The surface covered by this nanobody centred on a helix with exposed leucines and a phenylalanine, bordered by a strand, a loop and another helical stretch bearing polar and acidic side chains. It belonged to a cytidyltransferase-like domain-containing protein from the Patescibacteria group.

Target sequence: MKTVMVFGTFDGIHEGHRAMLKEARSLGDRLIVVVAQDHIIEHIKGELPRVNLLKRFEHLQRKDYVDEVVIGDSELGVWHIVRSRKPNLIAVGHDQQALHENLLDHYGELGCRPELVLLSHYEVSKERTYPRY

Starting nanobody: EVKLVESGGGLVQPGGSLRLSCAASGSIFSFNLMGWYRQTPGKQRDLVADISLGGYTRYGDSVKGRFTISRDNTKNTVYLQMNSLKPEDTAVYYCYGLRRSQRAYWGQGTQVTVSS

Modelled complex:
Amino acid sequence: MKTVMVFGTFDGIHEGHRAMLKEARSLGDRLIVVVAQDHIIEHIKGELPRVNLLKRFEHLQRKDYVDEVVIGDSELGVWHIVRSRKPNLIAVGHDQQALHENLLDHYGELGCRPELVLLSHYEVSKERTYPRY
Amino acid sequence: EVKLVESGGGLVQPGGSLRLSCAASGSIFSFNLMGWYRQTPGKQRDLVADISLGGYTRYGDSVKGRFTISRDNTKNTVYLQMNSLKPEDTAVYYCYGLRRSQRAYWGQGTQVTVSS
Repeated sequence: MKTVMVFGTFDGIHEGHRAMLKEARSLGDRLIVVVAQDHIIEHIKGELPRVNLLKRFEHLQRKDYVDEVVIGDSELGVWHIVRSRKPNLIAVGHDQQALHENLLDHYGELGCRPELVLLSHYEVSKERTYPRY
Repeated sequence: EVKLVESGGGLVQPGGSLRLSCAASGSIFSFNLMGWYRQTPGKQRDLVADISLGGYTRYGDSVKGRFTISRDNTKNTVYLQMNSLKPEDTAVYYCYGLRRSQRAYWGQGTQVTVSS
């Protein structure tokens, strides 16, 4: 079973988000979506997300192509969810360069060796990015 | 079986205070997020406040500065201190808890009525 993990804020799910998640799901047998906590988003972007964590979590759970939704880590750059879940693949959005760089910086500490795959470019909301920290 | 049980609702005069409690029974594991939504008849539920396991809080705009959320992780209990209550705070207050990757648990609701 090939597990794919993707990260994001998902502050209002638009057609671009749906297309991205479907592509990520097609890369394996099970898609885990890691949704950022409100305080992480506020720290990174300077403001709380429009849709709170509970609602963003529930909205994602309703998608047929999402197999599991997980609350993200409470601290930036710790990658506890990756170390604990040990996905086979991490799908990275085209606008998630900071996330990609931080993951590479910590790659040797993960305790697993997930394949990193860059997803296709989609029209998505500005809140899609999961910055490095 | 996990259940969320609210208490502390009631009738209070404008300017008064109430303290809501919500305790989880049937589970020894902490919730990653606990909090309250409220609902007036004919309207959608509004976020009142929630608090993460690590103590990070979020408040709805209309209650910020008047309400304070806190939690006791050893008792799996969340508290809402409501000060300076207004008639527009009248609603059913629903407790919720969100575990790491499971769907949310909801309490039965407790009525808060602010009226002279």

Every structure and binding effect described here was computed, and none was measured. Residues are numbered sequentially along each chain, not by an antibody convention. Each design was made from the best one so far, called the baseline, and compared with it. Mutations always refer to the nanobody.

## Design 1: S52D+Y56D

In CDR2, S52 grazed target Q37, and Y56 rested against target H39. With both changed to aspartate, the design scored far below the starting nanobody and had no reliable pose. It removed an aromatic contact and added negative charge near target D38, and either could have been responsible.

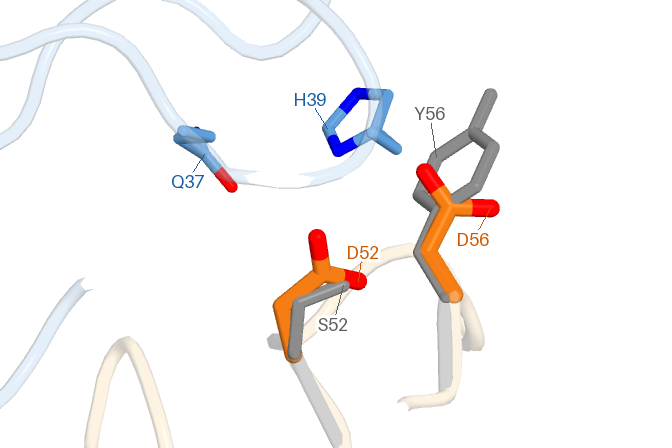
S52D+Y56D overlaid on the starting pose near target Q37 and H39, with old side chains gray, new ones orange and target residues blue. In every panel, a dashed line is a polar contact in that particular model; only those that persist from model to model count as bonds in the text.

## Design 2: S52T+Y96G

S52, at the edge of target Q37, became threonine, while CDR3 residue Y96 gave up the ring that lay against target L54. The pair was predicted to boost binding and became the baseline.

T52 brushed target Q37 and H39, and G96 hardly reached L54. However, nanobody L33 and A104 now packed on L54, and framework R45 gained a backbone hydrogen bond with target K55, although nanobody Y37 lost its contacts with N52 and K55. Removing the bulky ring may have let neighbours settle around L54, but the two mutations were not tested separately.

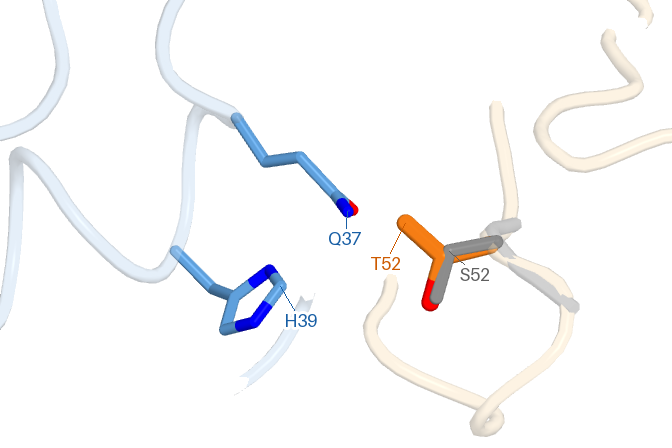
S52T beside target Q37 and H39.

## Design 3: R58N+R103P

CDR2 residue R58 formed a salt bridge with target D38, lay along L48 and N52, and hydrogen-bonded to the P49 backbone. R103, in CDR3, only skimmed target F57 and Q61. Replacing both left predicted binding about level, so the baseline stayed.

N58 hydrogen-bonded to D38 and still packed on L48, perhaps covering part of the arginine's role. P103 lightly touched Q61. Nanobody S101 gained a backbone hydrogen bond with target Q61 but lost its bond to R85, while nanobody R100 lost its backbone bond to I71 and W106 its packing on E58. Gains and losses may have cancelled.

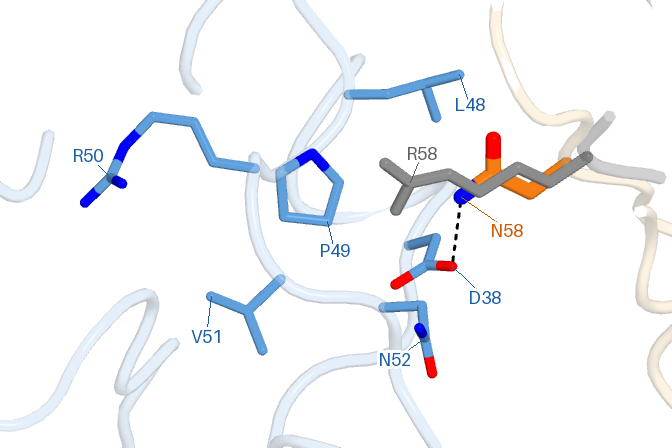
R58N with target D38 and the stretch from L48 to N52.

## Design 4: R99L+R103P

R103P, at the fringe of target F57 and Q61, was now paired with a mutation of CDR3 residue R99, which had slight contact with target I71. This design scored above the baseline and replaced it.

L99 found no lasting partner, and P103 just reached Q61. As in design 3, S101 gained the backbone bond with Q61, while R100 and W106 lost the same contacts, suggesting that proline reshaped the loop. The contacts did not clearly explain the improvement.

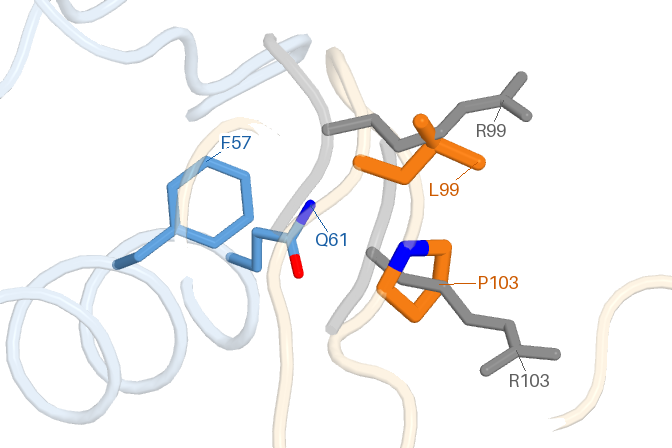
R99L+R103P near target F57 and Q61.

## Design 5: G97L+S101N

G97 sat at the base of CDR3, just touching target L54. S101 had hydrogen bonds with target Q61, E68, R85 and the V69 backbone. Enlarging both was predicted to diminish binding sharply, and no dependable pose emerged. Leucine may have lacked room, or asparagine may have disrupted bonds suited to a short serine.

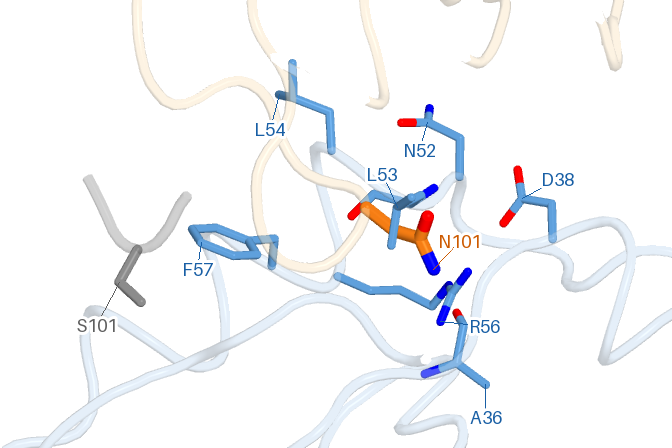
G97L+S101N overlaid on the baseline pose, in a close-up of S101N with target residues including L53, L54 and F57.

## Design 6: L33I+G54E+Q102N

CDR1 residue L33 packed on target L53 and L54. G54, in CDR2, had no stable contact, and Q102, in CDR3, skirted target F57 and Q61. Together the mutations scored above the baseline, and all three were carried forward.

E54 reached target S74, packing against it and forming a hydrogen bond. I33 kept only the L53 contact, and N102 remained peripheral. Nanobody Y37 recovered its hydrogen bond to target N52 and its packing on K55, and nanobody D50 also bonded to N52. These added polar contacts plausibly helped, though no single mutation could be credited.

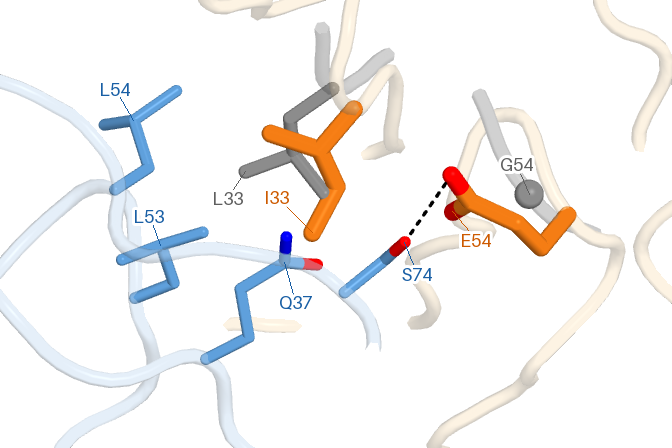
L33I+G54E with target Q37, L53, L54 and S74.

## Design 7: N32D+R100P

N32, in CDR1, leaned on target I71, while CDR3 residue R100 by now only grazed F57 and I71. The mutated nanobody scored below the baseline and was dropped.

D32 still packed on I71, but P100 made no persistent contact, and nanobody L98 lost its packing on target L53. A charge beside the hydrophobic I71 may have been costly, or proline may have bent CDR3 unfavourably.

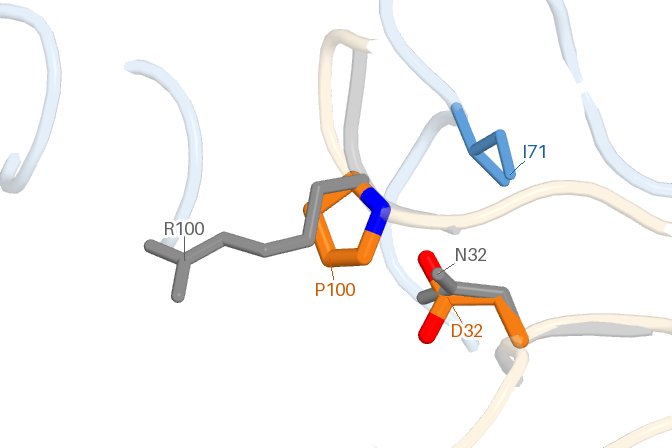
N32D+R100P near target I71.

## Design 8: R58D+L98M

R58 paired with target D38 and bonded to the backbone of P49 and R50. CDR3 residue L98 nestled among target L53, L54, F57 and I71. Changing both put the design far below the baseline, without a trustworthy pose. Aspartate would face D38 with a like charge, a likely penalty that hid whether methionine alone could have served.

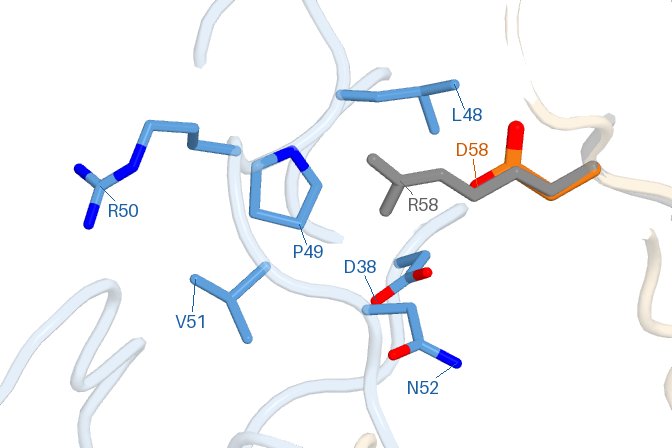
R58D overlaid on the baseline pose, with target D38 and L48 through N52.

## Design 9: Y56S+G97R+L98S

These mutations replaced the ring on target H39, the glycine beside target L54 and the leucine in the hydrophobic patch. Predicted binding fell steeply, and the nanobody could not be placed with confidence. The serines probably gave up useful packing, while arginine brought bulk and charge close to a nonpolar surface.

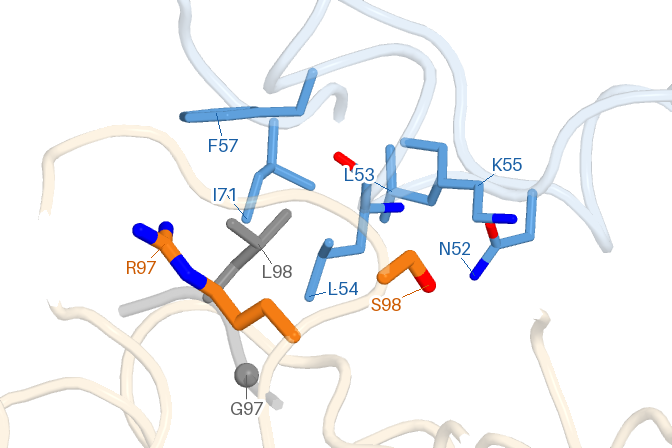
G97R+L98S overlaid on the baseline pose, with target residues including L53, L54, F57 and I71.

## Design 10: T52Q+Y56S

T52 lightly touched target Q37 and H39, and Y56 packed on H39. Lengthening the former and shortening the latter gave a design that scored far below the baseline, with its pose uncertain. Loss of the tyrosine ring was shared with designs 1 and 9, making it a suspect, although glutamine might also have crowded CDR2.

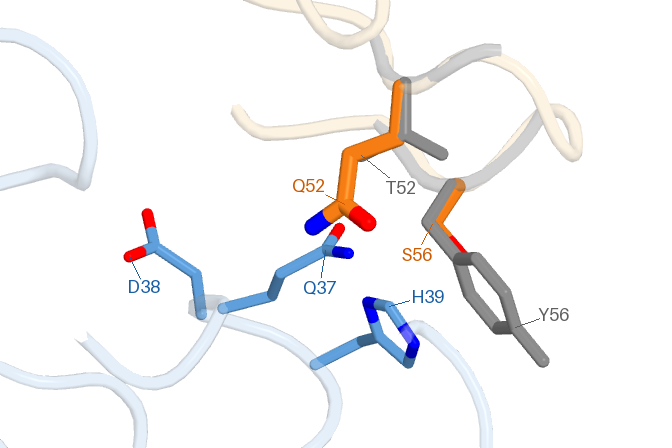
T52Q+Y56S overlaid on the baseline pose near target Q37, D38 and H39.

## Design 11: R58G+G97R+S101A

R58 engaged target D38 and the nearby loop, G97 bordered target L54, and S101 hydrogen-bonded to target E68. The triple mutation was predicted to diminish binding greatly and yielded no convincing pose. Neither glycine nor alanine could supply the original side-chain hydrogen bonds, and position 97 again carried a large residue, so the cause could not be narrowed down.

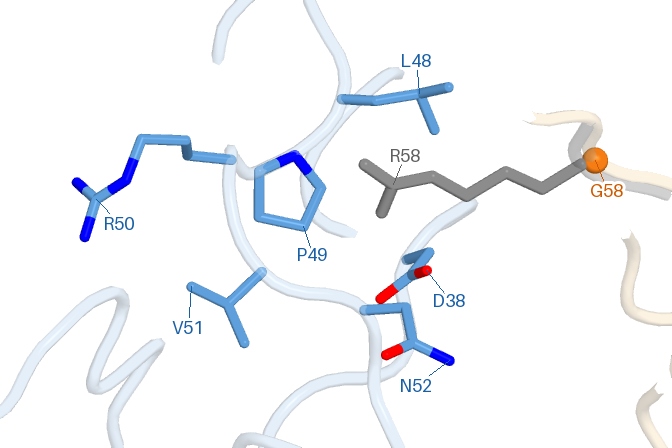
R58G overlaid on the baseline pose beside target D38 and L48 through N52.

## Design 12: Y56T+G97W+P103Y

Here threonine replaced the tyrosine on target H39, and aromatic residues replaced G97, next to target L54, and P103, next to Q61. The result scored far below the baseline and lacked a reliable pose. Besides losing the ring at position 56, it may have overfilled the space around CDR3 or altered that loop's shape.

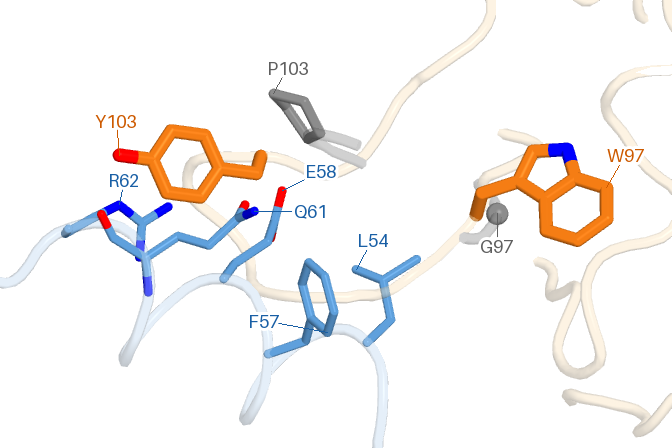
G97W+P103Y overlaid on the baseline pose, with target L54, F57, E58, Q61 and R62.

## Design 13: G97Y+L98I

G97 barely met target L54, whereas its neighbour L98 packed on L53, L54, F57 and I71. Mutating the two was predicted to diminish binding severely, leaving the pose unresolved. Isoleucine preserved hydrophobic character, though with different branching. Tyrosine was perhaps the larger problem, since every design that put a large side chain at position 97 had fared similarly.

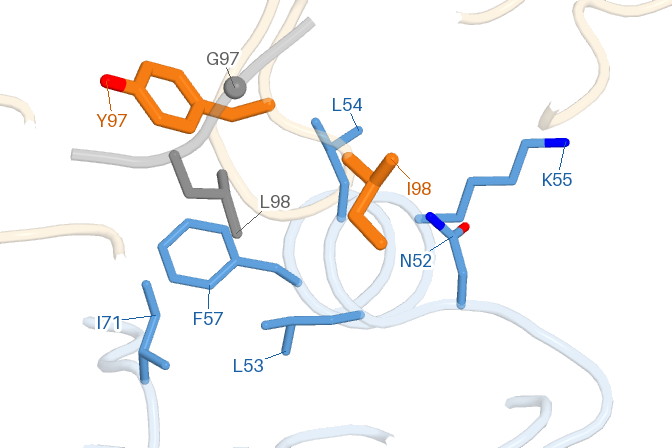
G97Y+L98I overlaid on the baseline pose, with target N52 through K55, F57 and I71.

## Design 14: L98R+R100N

Arginine took the place of L98 in the target's hydrophobic patch, and asparagine replaced R100 at the margin of F57 and I71. This design landed far below the baseline, with no credible pose. Burying a charge among nonpolar side chains was the likelier cause, given how little R100 had touched.

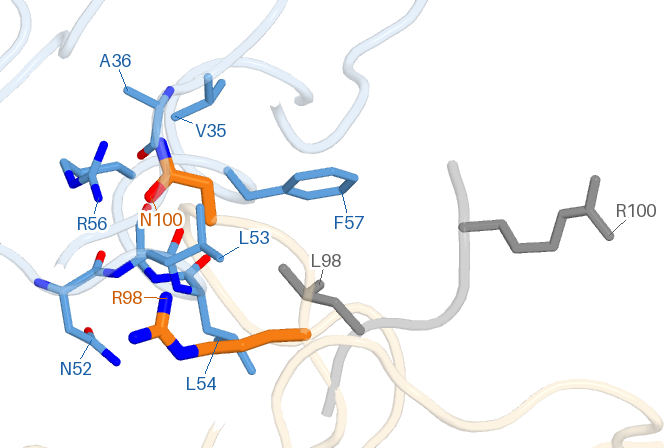
L98R+R100N overlaid on the baseline pose, with target residues including L53, L54 and F57.

## Design 15: R58F+N102Q

Phenylalanine replaced R58, the salt-bridge partner of target D38, and N102, lightly touching target F57 and Q61, reverted to glutamine. The design scored far below the baseline.

This time a pose was obtained. F58 packed on target D38, L48, P49 and N52 but offered neither the salt bridge nor the hydrogen bonds to the loop backbone. Q102 made the same faint contacts as N102, and nanobody W106 lost its packing on target E58. The pattern suggested that packing could not substitute for polar bonding at position 58.

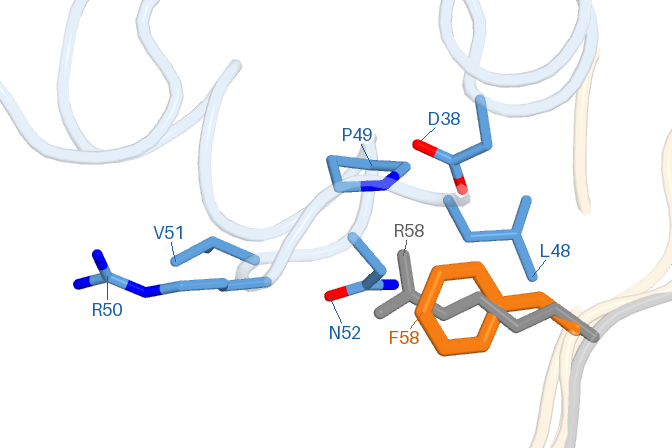
R58F against target D38 and L48 through N52.

## The resulting nanobody

Design 6 was the best overall, combining L33I+S52T+G54E+Y96G+R99L+Q102N+R103P. It scored far above the starting nanobody, and its interface was predicted with confidence.

Final nanobody: EVKLVESGGGLVQPGGSLRLSCAASGSIFSFNIMGWYRQTPGKQRDLVADITLEGYTRYGDSVKGRFTISRDNTKNTVYLQMNSLKPEDTAVYYCGGLLRSNPAYWGQGTQVTVSS

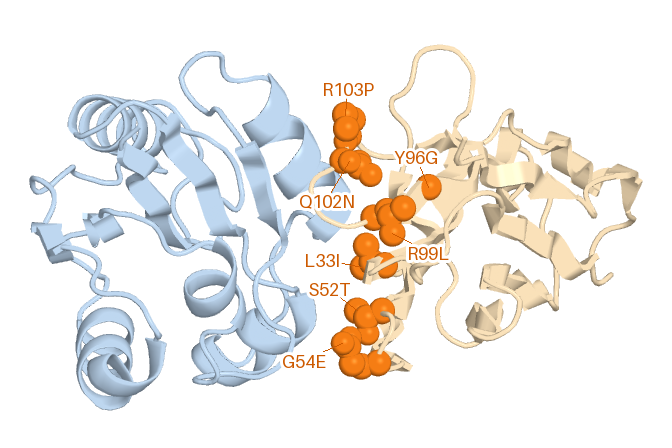
The final complex, with the target pale blue, the nanobody pale orange and side chains that differ from the start as orange spheres.

## What the predictions favored

The predictions favored a hydrophobic centre with a polar rim, although mutations always came in groups, so individual preferences remained inferences. Target L53, L54, F57 and I71 were covered by nanobody L98, supported by N32, I33, A104 and framework Y37 and W106. Glycine was accommodated at position 96, and every competitive design kept G97 and L98.

Around that centre, the favored nanobody placed the Y56 ring on target H39, the E54 carboxylate by S74 and the S101 hydroxyl by E68, while Y37 and D50 hydrogen-bonded to target N52. Position 58 appeared to need a hydrogen-bond donor for target D38, with arginine retained and asparagine tolerated in one pairing.

The predictions argued against bulk at position 97, polar or charged residues at 98, small replacements for Y56, and aspartate, glycine or phenylalanine at 58.